# A nanobody against a Pantoea Icd-like protein

The target was the host cell division inhibitor Icd-like protein from Pantoea, possibly a single domain of it.

Target sequence: MKIQYIATSTEGTLHIKSCVLRAFIHERVVRAALMAAPDARVTHTGTFVIHTRISGDPAQILAATRAARREEEE

Starting nanobody, numbered sequentially along the chain: QVQLQESGGGLVQAGGSLRLSCAASGQHFDRYDIGWFRQAPGKEREFVALITALFGNTYYADSVQGRFTISRDNAETTVYLQMNSLKPEDTAVYYCAATKRYARYSEEDYDYWGQGTQVTVSS

Folding the sequences together gives this model.
């Protein structure tokens, strides 16, 4: 699983990428991130590599990134 | 923030089938796990099945595994419970419930509840 945070002054973007065989862990991590970013926009793409993109307010997306990394360590 | 309404309950003979629906309204239906619970007279409410928000993974109580199928249609904001091979012990009020928590089996983890629909299975 790869977790990447990118931000400008007005928008943060969290990228979460996983092999499809890890779909359960991917959903768990994404759900933890979204709890911290209630107003974020989310999109999912890919079939063999699942790409989740979570974007919105930089402070919320930073909190979401921290939540995702914490959940990944579980 | 989400409102739930069950439908499709009724009377059916043992061995029969019913399809329950849980229609959702409100915001962000696609972020909720949806669970079905049931409560028979004089018993505690018990977990039946759930479907996850993102990838639609399904989980079932042992007592219904192989007989019940949960599905979701995010375009219609509706979750279905197909109940096949019904037995008298399936008689209960069936509730749908919603949570933002991931893959929870306990009723205390669910924040939004429907009013319930009666399912009665006769011998």
């Amino acid at each position: 699983m790869k977790i990447q945070y990118i931000a400008t002054s007005t928008e943060g973007t969290l990228h979460i990428k996983s092999c499809v065989l890890r779909a359960f862990i991917h959903e768990r991590v994404v759900r933890a991130a979204l709890m911290a970013a209630p107003d974020a926009r989310v999109t999912h793409t890919g079939t063999f590599v699942i790409h989740t993109r979570i974007s919105g307010d930089p402070a919320q997306i930073l909190a979401a990134t921290r939540a995702a990394r914490r959940e990944e360590e579980e | 923030q989400v409102q739930l309404q069950e439908s499709g309950g009724g009377l059916v003979q043992a061995g029969g089938s019913l399809r329950l629906s849980c229609a959702a309204s409100g915001q962000h239906f696609d972020r909720y796990d949806i669970g079905w619970f049931r409560q028979a007279p004089g018993k505690e409410r018990e977990f039946v099945a759930l479907i996850t928000a993102l990838f639609g993974n399904t989980y079932y109580a042992d007592s219904v595994q192989g007989r019940f199928t949960i599905s979701r249609d995010n375009a219609e904001t509706t979750v279905y419970l197909q109940m096949n091979s019904l037995k008298p012990e399936d008689t209960a009020v069936y509730y749908c419930a919603a949570t933002k928590r991931y893959a929870r089996y306990s009723e205390e983890d669910y924040d939004y509840w429907g009013q319930g629909t009666q399912v009665t299975v006769s011998s």

Every structure here was predicted, and every effect was judged by a computed interface score, not by measurement.

## The loops facing the target's helical surface

The first mutant combined L54F and N57F in CDR2 with R101Y in CDR3, and was predicted to improve binding greatly. L54 had packed against target E27, V30 and H44; the larger F54 also reached target R31, L34 and V42. F57 added target A23 to the existing contact with target F24, although binder F55 let go of A23. Y101 kept its backbone hydrogen bond to target R31 and gained target M35. Wider nonpolar coverage probably explained the gain, though no change was tested alone. This mutant became the reference.

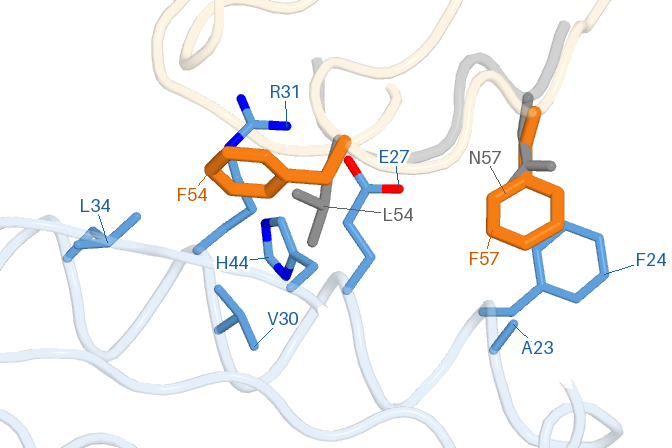
L54F and N57F near target A23, F24, V30, L34 and H44, with old side chains gray, new ones orange and target residues blue. Here and below, any dashes link polar atoms that lie close in one sampled model; the description keeps to bonds found in a majority of the models.

K100L, R104K and S106D, all in CDR3, were together far inferior by the score. The model could not place this mutant confidently, so its contacts were unknown. In the reference, K100 had bonded to target R31 through its backbone and lain against target M35, while the other two positions made no lasting contact. These contacts did not explain so large a drop, and the reference stayed.

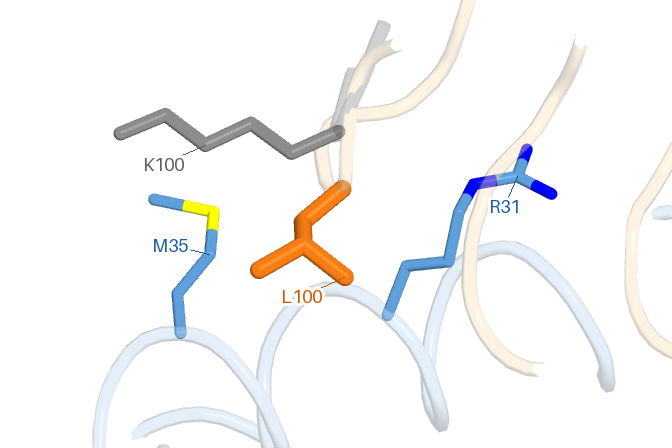
K100L beside target R31 and M35.

H28W, D33Y, F55E and G56R were predicted to destabilize the complex severely, leaving no reliable pose. Binder D33 had formed a salt bridge with target R31, which tyrosine could not replace. F55 had rested on target H26, E27, H44 and I50, so glutamate there plausibly traded ring packing for repulsion from E27. Binder H28 and G56 had made little or no contact.

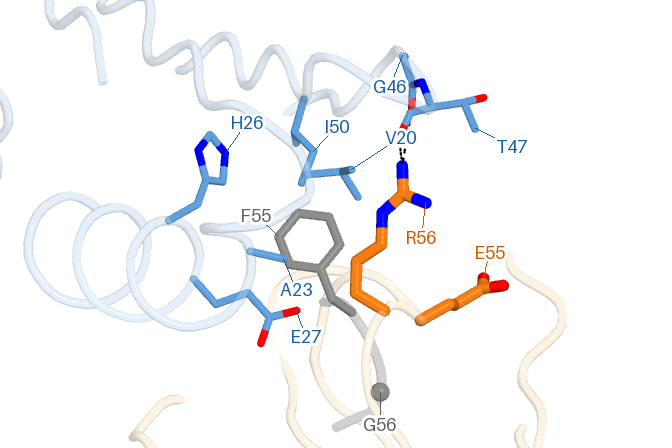
F55E and G56R near target H26, E27 and I50.

## CDR1 and the target's charged residues

A mutant carrying R31H, D33L and F54Q was far inferior to the reference by the score, and its placement was uncertain. Binder R31 had hydrogen-bonded to the backbone of target P38 and A40, a reach that histidine probably lacked. Leucine could not keep the D33 salt bridge, and glutamine put a polar group where F54 had covered a largely nonpolar patch.

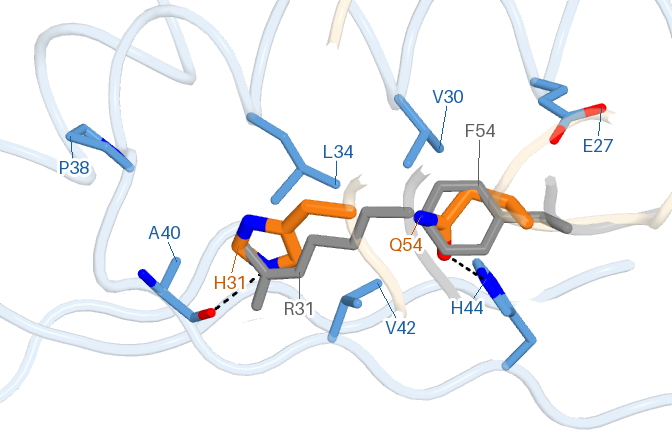
F54Q and R31H with target V30, L34, P38, A40, V42 and H44.

Predicted binding was also greatly impaired by D33N, G56L and Y102F, with no trustworthy pose. D33N removed a negative charge close to target E27, but with it the charge pairing with target R31. Binder Y102 had packed on target E27, R28 and R31 and hydrogen-bonded to the backbone of target F24. Phenylalanine kept the ring but lacked the hydroxyl that likely made that bond. Leucine may also have crowded the loop at glycine 56.

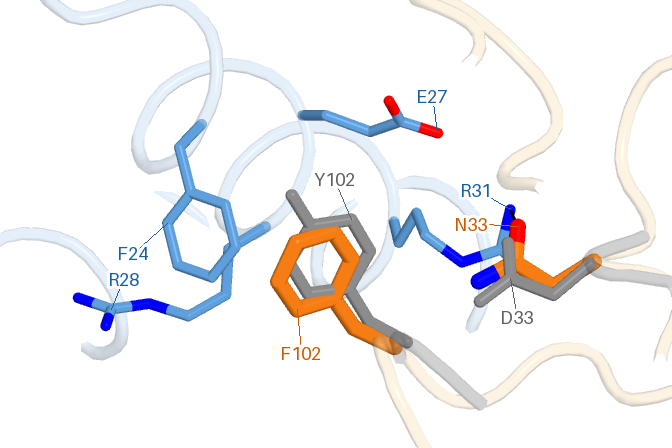
Y102F and D33N near target F24, E27, R28 and R31.

R31E, Y32D, F57W and K100E brought a large predicted destabilization and no dependable structure. Three acids replaced two bases and a tyrosine that had only grazed target R31. Glutamate could not donate binder R31's hydrogen bonds to the target backbone, and tryptophan may have been too bulky for the place F57 held against target A23 and F24.

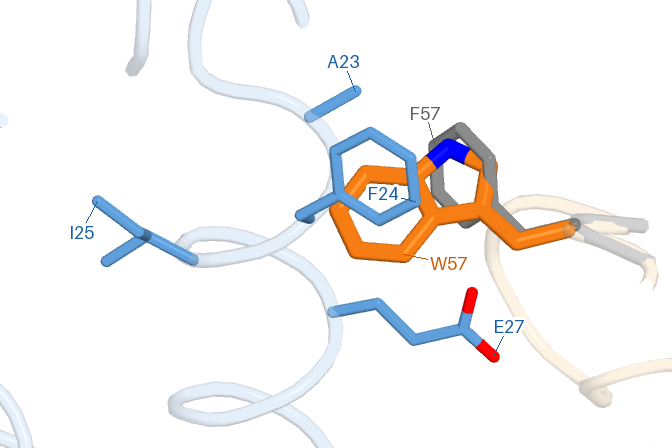
F57W, laid onto the reference pose, near target A23, F24, I25 and E27.

## CDR2 and its neighbors around target E27

With D33S, F54N, F55L and F57L, the mutant was far inferior by the score and could not be positioned with confidence. It gave up the salt bridge and all three CDR2 phenylalanines, which had covered the target from A23 and F24 across to V42 and I50. The smaller side chains presumably left much of that surface bare.

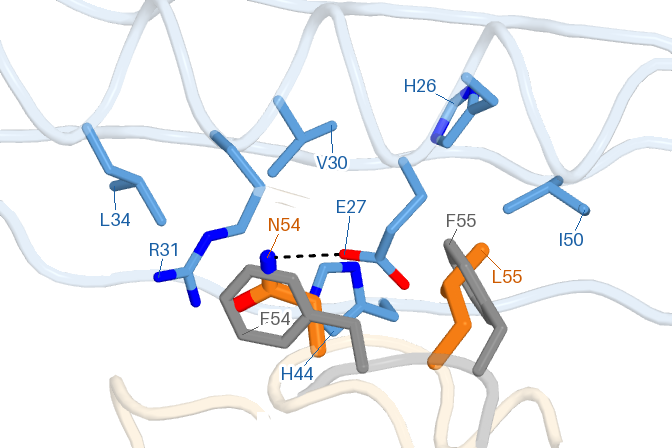
F54N and F55L with target H26, E27, V30, L34, H44 and I50.

The combination R31Y, A53N, F54Y and Y102Q was predicted to impair binding sharply, again without a credible pose. Binder A53 had bonded to target E27 through its backbone, where a larger side chain may have fitted poorly. F54Y added a hydroxyl that might have been costly to bury near target V30, L34 and V42. Binder R31's charged tip and Y102's ring disappeared as well, so no single cause could be assigned.

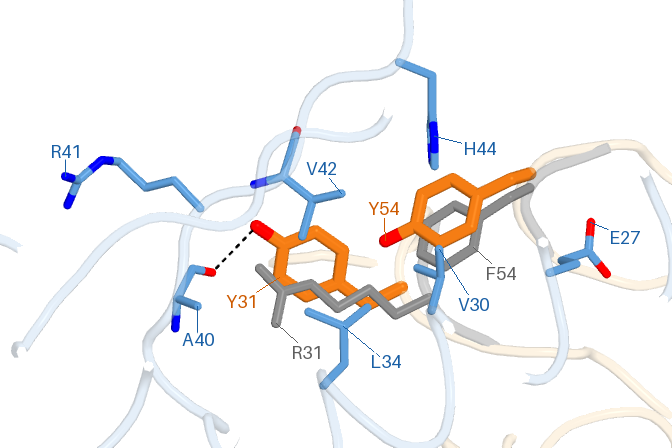
F54Y and R31Y near target V30, L34, A40, V42 and H44.

R31E, F57M and Y102S were predicted to destabilize the complex greatly, and the pose was unresolved. Serine was probably too short to copy Y102's packing on target E27, R28 and R31, while methionine offered target F24 no ring. Binder position 31 again lost its side-chain hydrogen-bond donors.

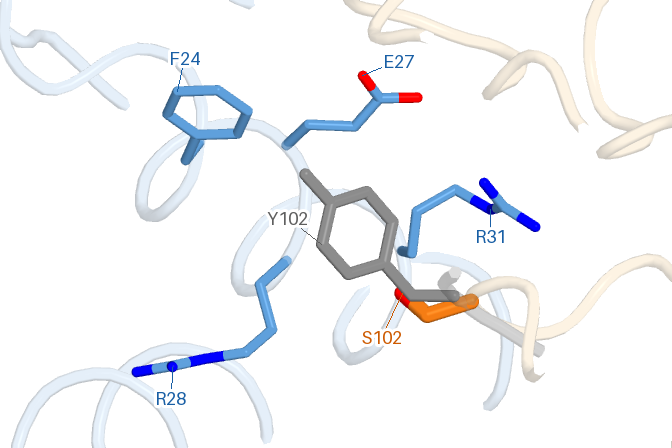
Y102S, laid onto the reference pose, with target F24, E27, R28 and R31.

Three tyrosines, R31Y, A53Y and F55Y, made a mutant far inferior by the score, with no convincing placement. Binder A53 and F55 had both held target E27 through their backbones, and added bulk could have disturbed this close approach. Extra aromatic rings were evidently not enough in themselves.

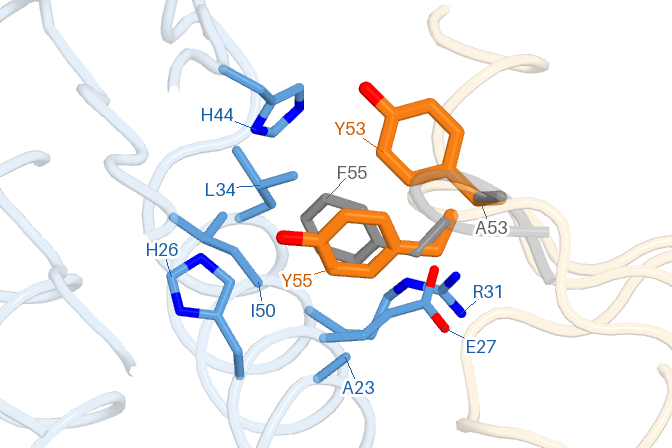
F55Y and A53Y near target H26, E27, R31, H44 and I50.

T52N, A53G, F54Y and F55Y, modest changes confined to CDR2, were predicted to impair binding heavily. No reliable pose emerged. All four original residues had hydrogen-bonded to target E27, T52 by its side chain and the rest by their backbones. A different donor, a flexible glycine and two new hydroxyls may have upset this cradle around the carboxylate.

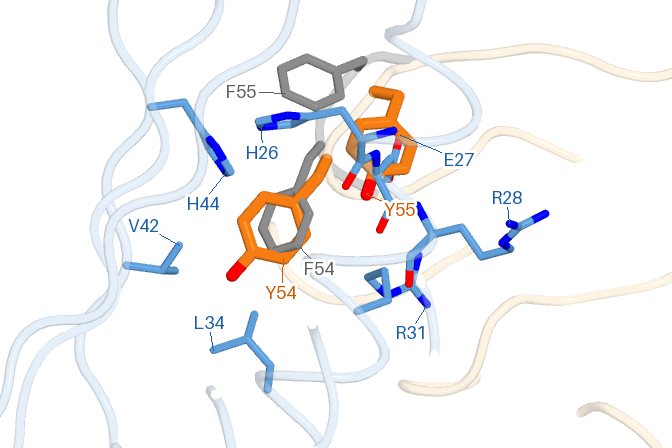
F54Y and F55Y, laid onto the reference pose, with target H26, E27, L34, V42 and H44.

D33P, F55V, Y59W and T99N produced a large predicted destabilization, this time with a shifted pose. P33 lost the salt bridge, and N99 lost T99's faint contact with target R31. V55 still bonded to target E27 and touched target V30 and H44, but no longer reached target H26 or I50. Binder R31 lost its hydrogen bonds to target R31, P38 and A40. The gains apparently fell short of compensating: W59 reached target A23 as well as F24, binder R31 met target M35, and F54 formed a backbone bond to target H44. The first mutant remained the reference.

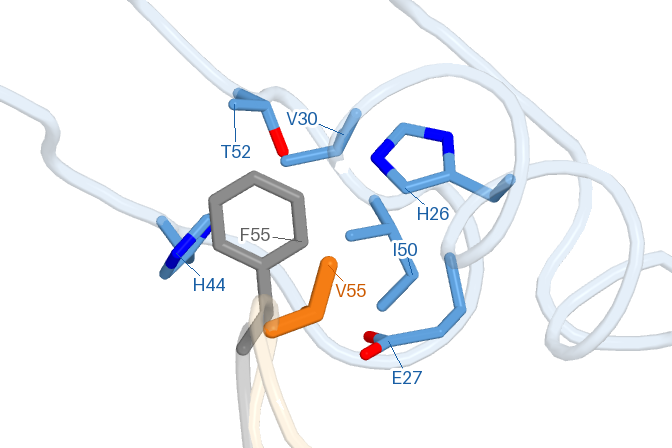
F55V, with the old binder laid onto the new pose, near target H26, E27, V30, H44 and I50.

## CDR3 and the rim of the interface

The mutant with H28N, K100L, Y105R and S106D was far superior by the score and became the reference. Its contacts did not explain why. L100 kept the backbone bond to target R31 but lost target M35, binder R31 lost its bond to target P38, and positions 28, 105 and 106 made no stable contact before or after.

K100L and S106D had also appeared in the much poorer second mutant. The difference therefore lay in keeping R104, adding H28N and Y105R, or both, perhaps through an effect on loop shape.

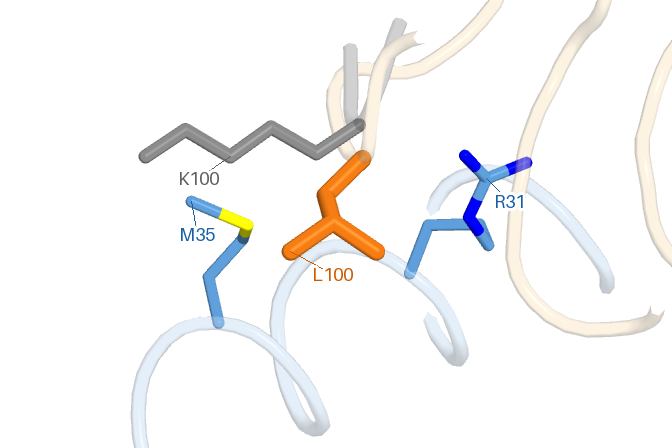
K100L with target R31 and M35.

Against this reference, R31T, F57V, Y101D and Y102K were predicted to impair binding greatly and left the pose in doubt. Three rings that had covered target residues including A23, F24 and M35 were removed. Lysine at 102 may have been repelled by target R28 and R31, and threonine was probably too short for binder R31's bond to target A40.

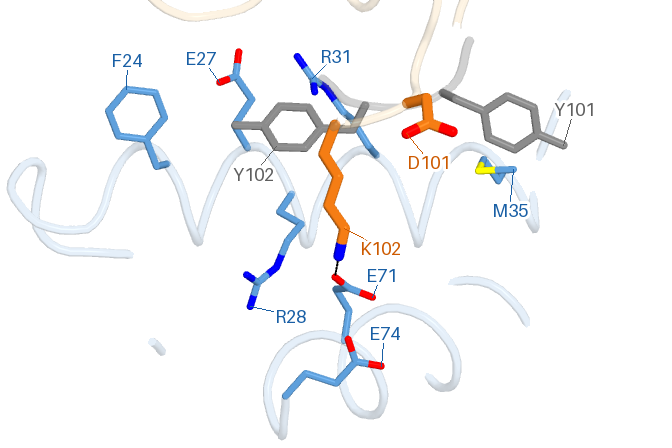
Y102K and Y101D near target F24, E27, R28, R31 and M35.

F54N, Y59V and L100N were inferior by the score, by a clear but smaller margin. N54 kept its backbone bond to target E27 and its packing on target E27 and H44, but lost target V30, R31, L34 and V42. V59 no longer reached target F24. Meanwhile N100 touched target M35, and binder R31 gained bonds to the backbone of target L34, A37 and P38. The lost ring packing seemed to outweigh these additions, and the reference was kept.

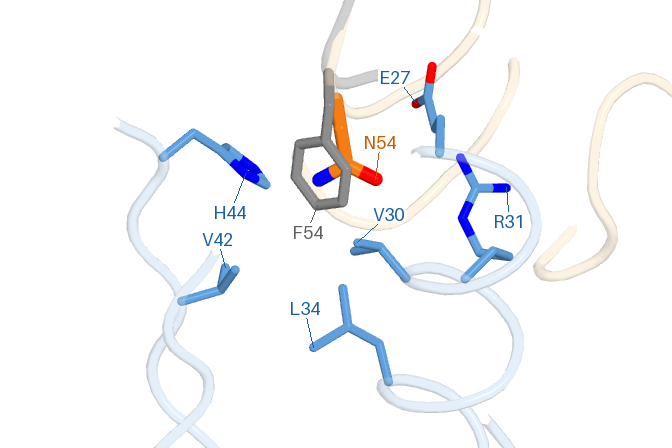
F54N with target E27, V30, R31, L34, V42 and H44.

F29A, Y101E and R104E were predicted to destabilize the complex strongly, with no secure placement. Glutamate replaced the ring that had rested on target M35. Binder F29 and R104 had made no persistent target contact, but may have supported their loops; both mutants that altered R104 fared poorly.

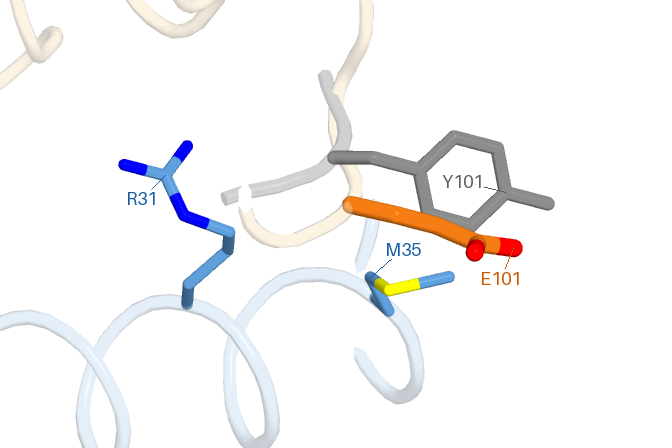
Y101E beside target R31 and M35.

R31L, G56P, Y59L and Y102N gave a mutant far inferior by the score, whose pose could not be trusted. Leucine could not supply binder R31's side-chain bond to target A40, and two rings that had packed on target F24 were gone. Proline may also have strained the CDR2 backbone beside target E27.

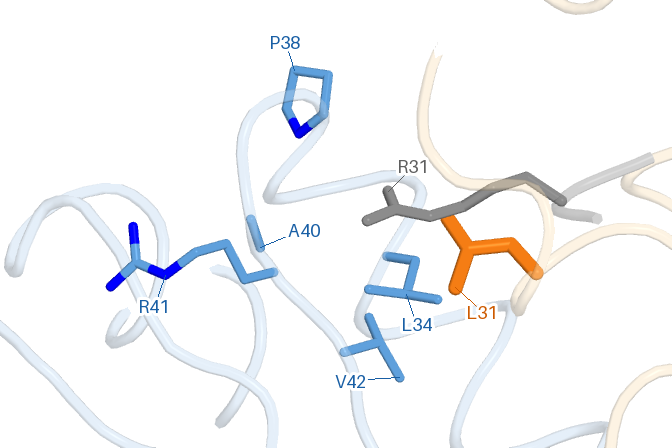
R31L near target L34, P38, A40, R41 and V42.

## What this target wants from a binder

The best design carried L54F, N57F and R101Y, followed by H28N, K100L, Y105R and S106D. It had a confidently modelled interface and was predicted to bind far better than the starting nanobody.

Final sequence: QVQLQESGGGLVQAGGSLRLSCAASGQNFDRYDIGWFRQAPGKEREFVALITAFFGFTYYADSVQGRFTISRDNAETTVYLQMNSLKPEDTAVYYCAATLYYARRDEEDYDYWGQGTQVTVSS

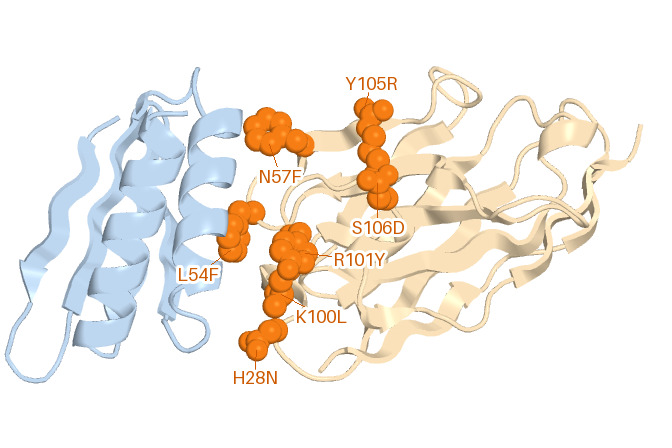
The final complex, with the target pale blue, the binder pale orange and side chains that differ from the start as orange spheres.

Because changes always came in groups, the preferences at single positions were inferences. The predictions favored polar anchors for two target charges. Target E27 was held by binder T52 and the backbone of positions 53 to 55. Target R31 was held by binder D33 and the backbone of positions 100 and 101. At the edge, a long arginine at binder position 31 reached the backbone of target A40.

Around these anchors, the predictions favored aromatic cover: binder F54 over target V30, L34, V42 and H44, F55 against target H26 and I50, F57 and Y59 on target F24, and Y101 on target M35. Binder Y102 supplied both a ring and a hydrogen bond to the backbone of target F24.

They disfavored mutants that shrank or charged these rings, added hydroxyls at 54 or 55, enlarged A53 or G56, or replaced binder R31, D33, Y102 or R104. Positions away from the target also appeared to matter, so the predictions favored keeping N28, L100, R105 and D106 together as a set, alongside R104.